The target is a DUF943 family protein from Citrobacter, or possibly one domain of it. The site lies mostly on beta strands, with neighboring loops and a short helical stretch, and mixes charged and hydrophobic side chains.

Target sequence: MRKYALFISSLFLLSPLAFYGWFVLTSGEHHYKRDDIFSYWLYTPDTLKIIPLISEDIDYNYDYDLDEQRTLVIITWHHVKDVAEKKTVLRDFLQQLGSSIKYDCLWIYHDPNDFSSNYHRYCVYQKSDILELEFVERVK

The binder is a nanobody, numbered sequentially along its chain, which starts as: QVQLQESGGGLVQAGGSLRLSCVASGRVSSTNIMVWFRQAPGKERKFVAAIRRLFTKYAESVKGRFTISRDNAKNTVHLQMNSLKPEDTAVYYCHSYSSLRDTDYWGKGTQVTVSS

Predicted complex (target, then binder):
């Protein structure tokens, strides 16, 4: 009982610090590459970790809005070989996730089907040999 | 709250150039989509150009003549309009959309008039 009491007391004293640390780590904008193992694990949604390889030159942008409780993740693939083929690979992967996808999301005309009923949105952008995926997730 | 203010409109002869500016009065993330629209008298508002991060998009009628650019340090978006035609006469509106907040903001517009 004393051993558990010391453990529980330690957890209680560290709770505000752990909460503050988590808040600081998960708030705001974070830019990272795939070789940053900690950032990749922490900020990248699990559904995006299984994305097929599009190119070797990948970077990530994460942002979180506390007021809206929304997460934004942007994946950018540079130097994509055969962009048309890789875009099709990406599209097919995203369709298997059960989400509606706008091929070239024009934000002027919001399609109500841009969000799945499961709180996810995906948009794909292309320029030259660059592909970019925008992912938005909101809390139920 | 973001407020958008357009400037740089005016009267110009066909073949001339104008540079529009849109200044945001609040924080606008580099991930926001910034869009120029235009509305001619008696017509519906039409898309002109958009910029988001590394990507730009243009209406077919302006491609090659207009260039959208963004200066994040000054919180400003520009529309460089070259080889202007009388058909480009309209009120030009700046628009910002944040997918993170699912919100959009509009400027009040600036008049561009191209005389023949």
């Amino acid at each position: 009982m004393r051993k558990y009491a010391l453990f529980i007391s330690s957890l209680f004293l560290l709770s505000p610090l752990a909460f503050y640390g988590w808040f600081v780590l998960t708030s705001g904008e974070h830019h990272y590459k795939r070789d940053d193992i900690f950032s990749y694990w922490l900020y990248t949604p699990d559904t995006l970790k299984i994305i097929p390889l599009i190119s070797e030159d990948i970077d990530y942008n994460y942002d979180y809005d506390l007021d809206e409780q929304r997460t934004l993740v942007i994946i950018t693939w540079h130097h994509v070989k055969d962009v048309a083929e890789k875009k099709t690979v990406l599209r097919d992967f995203l369709q298997q996730l059960g989400s509606s996808i706008k091929y070239d999301c024009l934000w002027i005309y919001h399609d109500p089907n841009d969000f799945s009923s499961n709180y996810h949105r995906y948009c794909v952008y292309q320029k030259s040999d660059i592909l970019e995926l925008e992912f938005v997730e909101r809390v139920k | 709250q973001v407020q958008l203010q357009e400037s740089g409109g005016g009267l110009v002869q066909a073949g001339g150039s104008l540079r529009l500016s849109c200044v945001a009065s609040g924080r606008v993330s580099s991930t926001n989509i910034m869009v120029w629209f235009r509305q001619a008298p008696g017509k519906e508002r039409k898309f002109v150009a958009a910029i988001r991060r590394l990507f730009t998009k243009y209406a077919e009628s302006v491609k090659g003549r207009f260039t959208i650019s963004r200066d994040n340090a000054k919180n400003t978006v520009h529309l460089q309009m070259n080889s202007l035609k009388p058909e480009d006469t309209a009120v030009y509106y700046c628009h910002s959309y944040s997918s993170l907040r699912d919100t959009d903001y509009w400027g009040k517009g600036t008049q561009v008039t191209v005389s023949s």

All structures here are computed, as is every verdict on whether binding rises, falls or holds.

In the starting binder, CDR3's S99 hydrogen-bonds to target E134 and, through the backbone, R70, while the binder's D104 has no steady partner. Can you predict how S99P with D104S shifts affinity?

Prediction: Upward; affinity likely rises, and this mutant becomes the current lead. P99 trades those hydrogen bonds for packing on target L72, while S104 stays unengaged. Proline may stiffen the loop, though either substitution could be responsible.

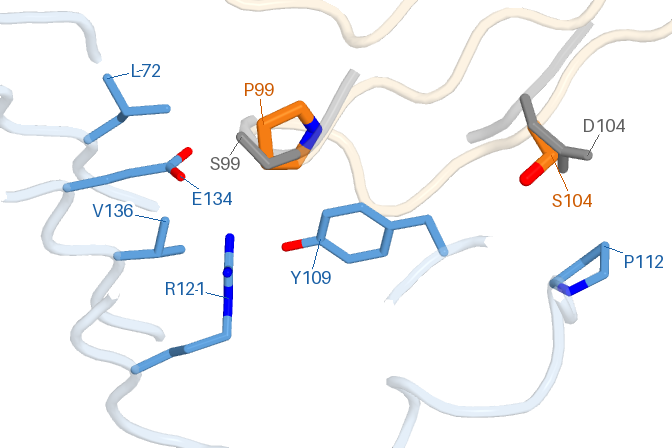
S99P and D104S near target L72, R121 and E134, with old side chains gray, new ones orange and target residues blue. The close-ups each come from a single predicted structure, whose polar contacts are dashed; the text counts only contacts that most of the models share.

In CDR3, H95 grazes target Y109, and L100 rests against D63, Y64, D65 and R70 through L72. Would H95W with L100F be a step backward?

Prediction: Yes, binding worsens, and the current lead stays. No reliable pose emerges, so contacts cannot explain the loss, though the larger rings may crowd the interface.

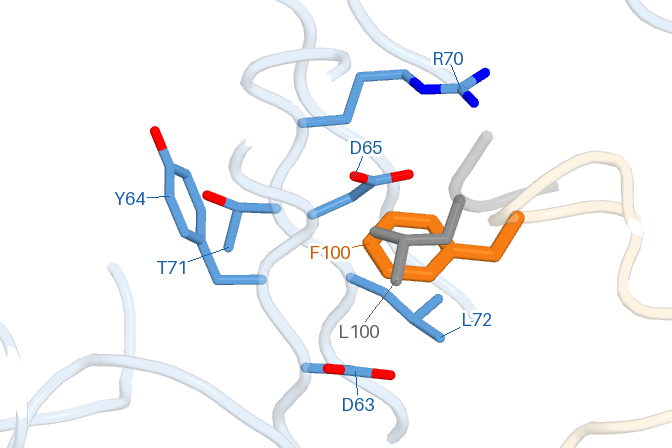
L100F beside target D63, Y64, D65 and R70.

CDR1's S30 brushes target E29. In CDR2, R52 packs on target L106 and Y125 and pairs with E132 and E134, while L54 makes a backbone hydrogen bond to K127. Which direction does binding move with S30D, R52I and L54R?

Prediction: Upward, and all three are carried forward. D30 has no steady contact, and I52 keeps Y125. R54 retains the backbone bond, packs on target K127 and I130 and pairs with E132, while binder R53 picks up E134. The glutamates thus keep positive partners, perhaps better placed ones.

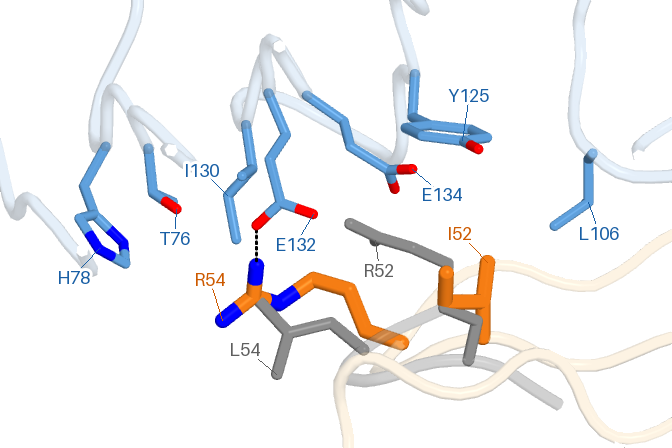
R52I and L54R near target Y125, I130, E132 and E134.

CDR1's I33 now packs on target Y109, and CDR3's R101 forms a salt bridge with D65. True or false: I33Y with R101K would cost the binder some binding.

Prediction: False; it gains a great deal and becomes the current lead. Y33 packs on target L106, Y125 and E134, hydrogen-bonding to Y125 and E134, while framework F47 settles on Y109. K101 keeps the bridge. Tyrosine's ring and hydroxyl plausibly suit this partly greasy, partly polar patch, although I33Y is never tested alone.

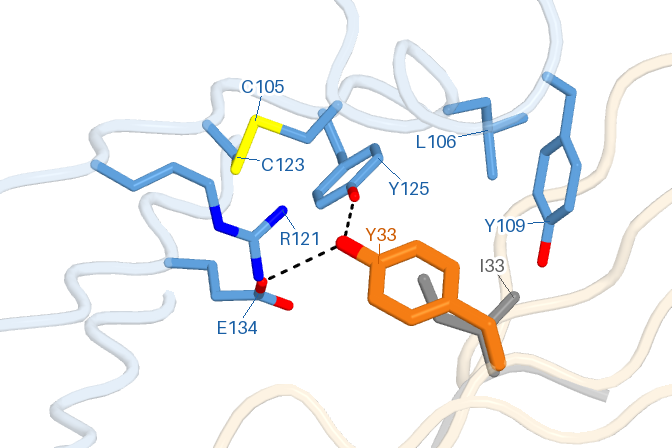
I33Y among target L106, Y109, Y125 and E134.

Besides Y33 in that patch, the binder has T31 on target L72, and Y97 skimming Y109 and F115. Is binding enhanced by T31L, Y33W and Y97W?

Prediction: No, greatly diminished, and the mutant is dropped. L31 loses steady contact, W33 only grazes the target, and W97 reaches target R121. Losing tyrosine's hydrogen bonds at 33 is a likely contributor.

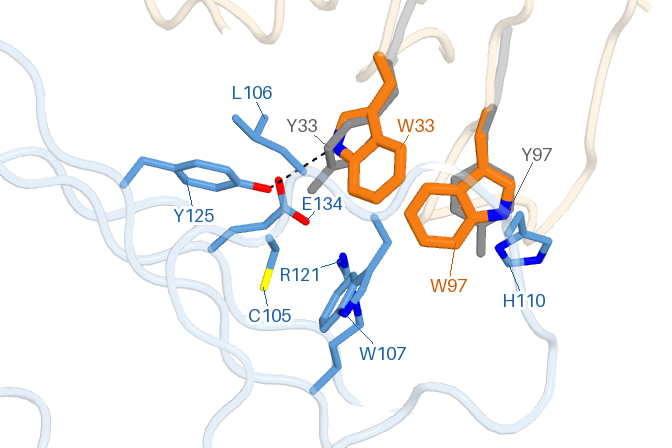
Y33W and Y97W near target W107, R121, Y125 and E134.

In CDR2, A50 lightly meets target L106, and F55 lies across Y125, Q126, K127 and E132. Which way would you expect A50M with F55K to shift affinity?

Prediction: Downward; affinity likely drops sharply, so the current lead holds. M50 packs on target L106, but K55 keeps only Y125, and binder V35 and F47 leave Y109. A flexible lysine probably covers this strand surface less well than a flat ring.

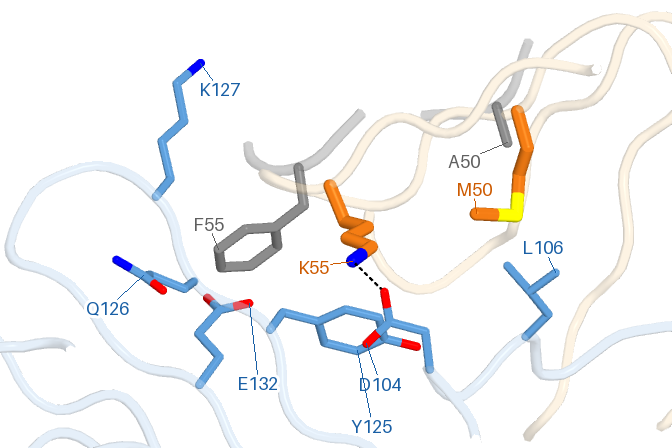
F55K and A50M near target L106, Y125, Q126 and K127.

Binder Y33 bonds to target Y125 and E134, R54 pairs with E132, and Y97 sits at the fringe. Would Y33L, R54N and Y97L set the binder back?

Prediction: Yes, binding worsens greatly, and none is kept. L33 shifts to target I108, N54 makes just a backbone bond to K127, and L97 brushes P112. Neither leucine nor asparagine replaces the lost side-chain bonds, which may explain the fall.

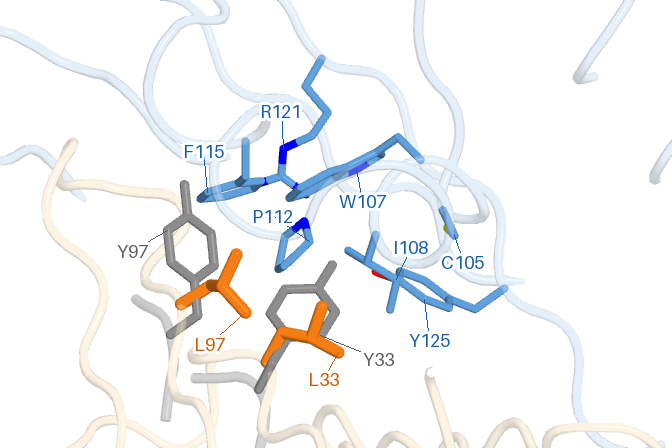
Y33L and Y97L near target I108, P112 and Y125.

Binder R53 packs on target I74 and bridges E132 and E134, F55 covers Y125 through K127, and D102 pairs with R70. Where does binding go with R53G, F55L and D102S?

Prediction: Steeply downward, leaving the current lead in place. The mutant has no trustworthy pose. Removing charges and a ring together could explain this, but blame cannot be divided.

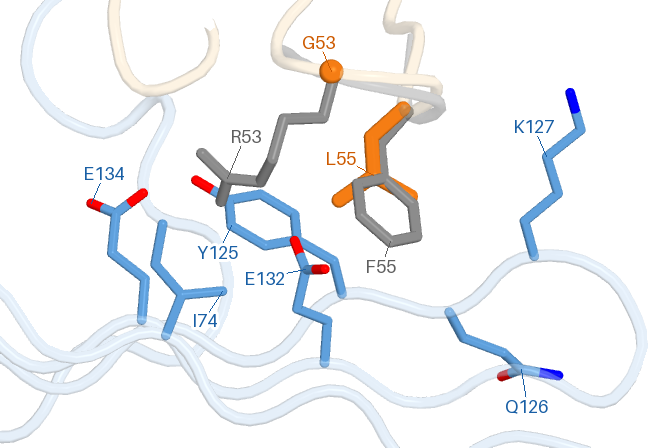
F55L and R53G laid onto the earlier design's pose, near target Y125, E132 and E134.

Binder Y33 and R53 both engage target E134, while P99 now only skims R70, E134 and V136. True or false: Y33P, R53F and P99L would cost binding.

Prediction: True, much binding is lost, and the mutant is set aside. Again no dependable pose is found. Neither proline nor phenylalanine offers a side-chain hydrogen bond, so target E134 may be left unsatisfied.

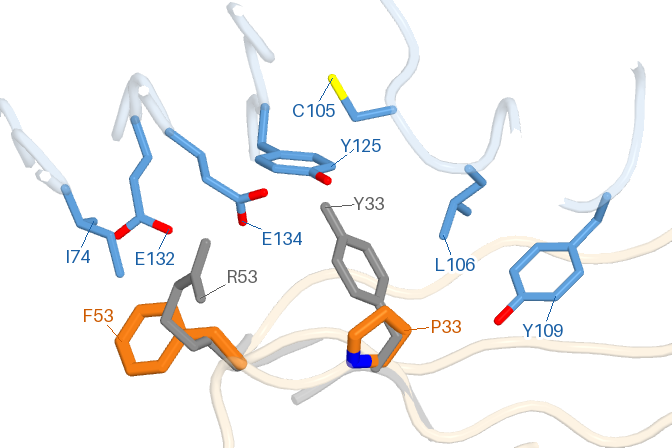
Y33P and R53F placed on the earlier design's pose, near target I74, Y125 and E134.

CDR2's K57 pairs with target D104 and packs on L106, while L100 nestles among D63 through D65, R70 and L72. Do K57V and L100Y enhance binding?

Prediction: No, it is much diminished, and both are discarded. V57 loses the salt bridge, Y100 moves to target R70, V136 and R138, and binder Y33 lets go of E134. As with phenylalanine earlier, a ring at 100 may fit poorly where leucine sits.

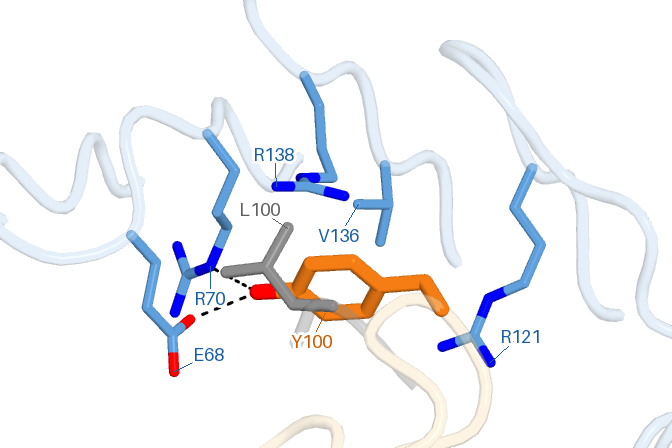
L100Y near target R70, V136 and R138, with the old binder laid onto the new pose.

Binder Y33 holds target L106, Y125 and E134, V35 packs on Y109, and D102 pairs with R70. In which direction do Y33R, V35T and D102S shift affinity?

Prediction: Downward; affinity likely drops, and the current lead remains. R33 hydrogen-bonds to target Y125 and the C105 backbone but misses E134. T35 only grazes Y109, and S102 holds R70 by a hydrogen bond instead of a salt bridge. These seem to be partial substitutes.

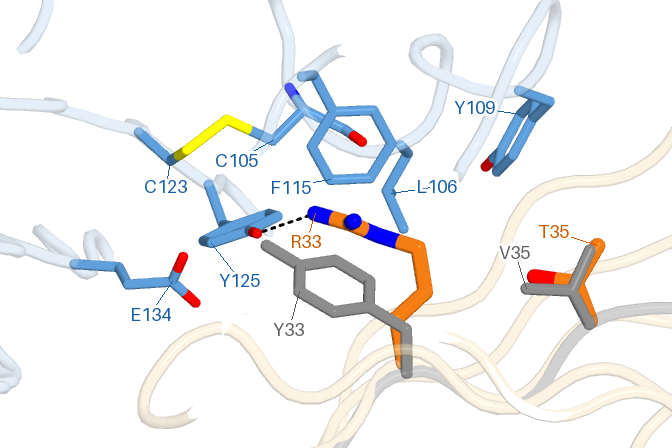
Y33R and V35T near target C105, Y109 and Y125.

Binder R53 and R54 both pair with target E132, and R53 with E134 too. Would R53W with R54N be a step backward?

Prediction: Yes, binding worsens markedly, and the arginines stay. No convincing pose results, plausibly because this acidic patch loses its positive partners.

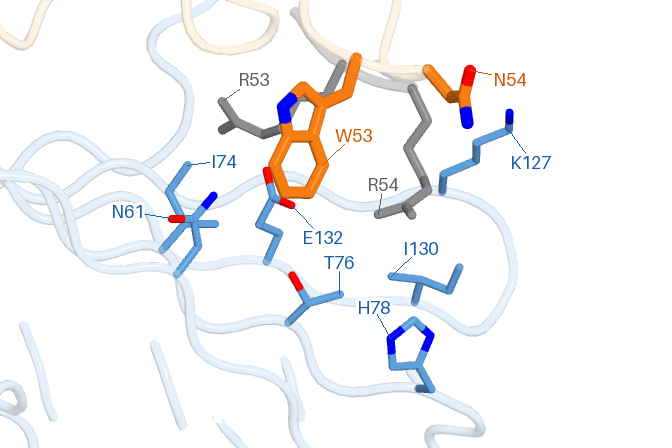
R53W and R54N near target I74, K127, I130 and E132.

Binder A50 lies loosely by target L106, K57 bridges to D104, and Y97 skims Y109 and F115. Which direction does binding move with A50Y, K57N and Y97F?

Prediction: Downward, so the current lead continues. Y50 packs on target L106, Y109 and Y125, but N57 and F97 make only glancing contact. Binder Y33 loses L106, and R54 its bridge to E132. The added packing apparently fails to repay the lost charge pairs.

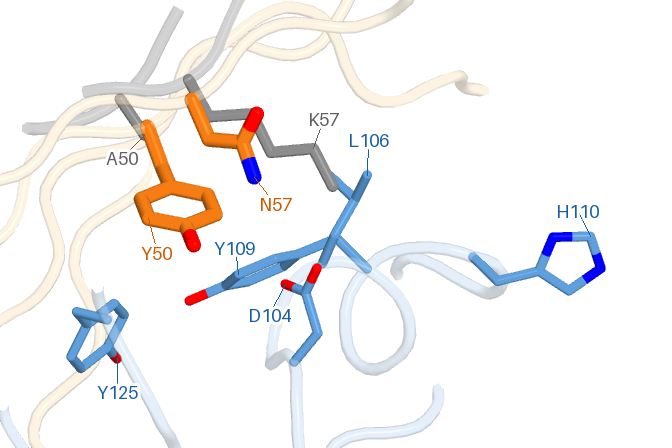
A50Y and K57N near target D104, L106, Y109 and Y125.

Binder R53 faces target E132 and E134, and D102 faces R70. True or false: R53D with D102E would cost binding.

Prediction: True, the loss is large, and neither is adopted. No credible pose appears. D102E preserves charge, whereas R53D sets an acid against acids, making repulsion the likelier cause.

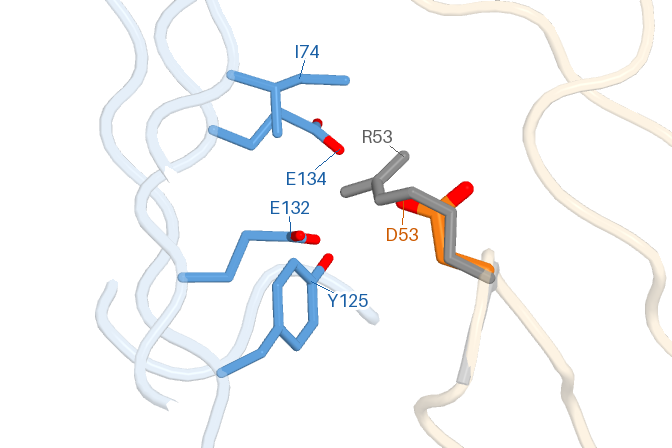
R53D overlaid on the earlier design's pose, near target I74, E132 and E134.

Binder Y33 bonds to target Y125 and E134, while P99 sits loosely by R70, E134 and V136. Is binding enhanced by Y33D with P99I?

Prediction: No, diminished, and the mutant is not kept. I99 makes a backbone bond to target R70 and packs on W107, R121 and V136, but D33 merely brushes L106 and I108. Tyrosine's loss probably outweighs the new packing.

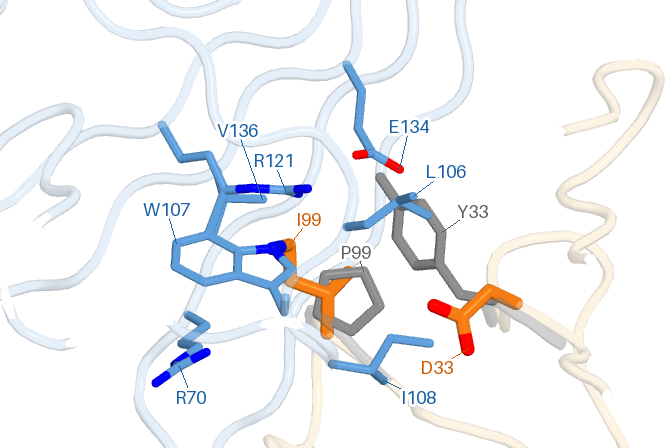
Y33D and P99I near target R70, L106, W107 and V136.

The best design overall carries S30D, I33Y, R52I, L54R, S99P, R101K and D104S. It is predicted to bind far better than the start, with moderate confidence in its modelled interface.

Final sequence: QVQLQESGGGLVQAGGSLRLSCVASGRVSDTNYMVWFRQAPGKERKFVAAIIRRFTKYAESVKGRFTISRDNAKNTVHLQMNSLKPEDTAVYYCHSYSPLKDTSYWGKGTQVTVSS

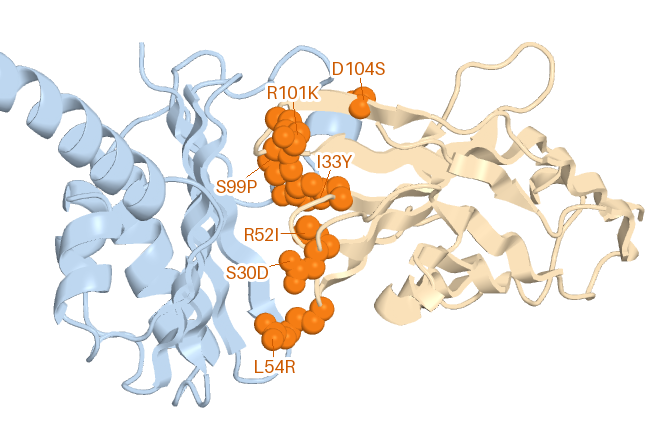
The final complex, target pale blue and binder pale orange, with side chains that differ from the start as orange spheres.

The predictions favor tyrosine at binder position 33, packing on target L106 and bonding to Y125 and E134. They favor arginines at 53 and 54 against target E132 and E134, phenylalanine at 55 across Y125 through K127, and leucine at 100 beside Y64 and R70. Around these, binder K57, K101 and D102 complement target D104, D65 and R70, while binder V35, F37, F47 and H95 pack on target Y109.

They disfavor replacing binder Y33 or R53, putting rings at 100, and trading salt bridges for bulk. Because substitutions always come in groups, each single-position preference remains an inference.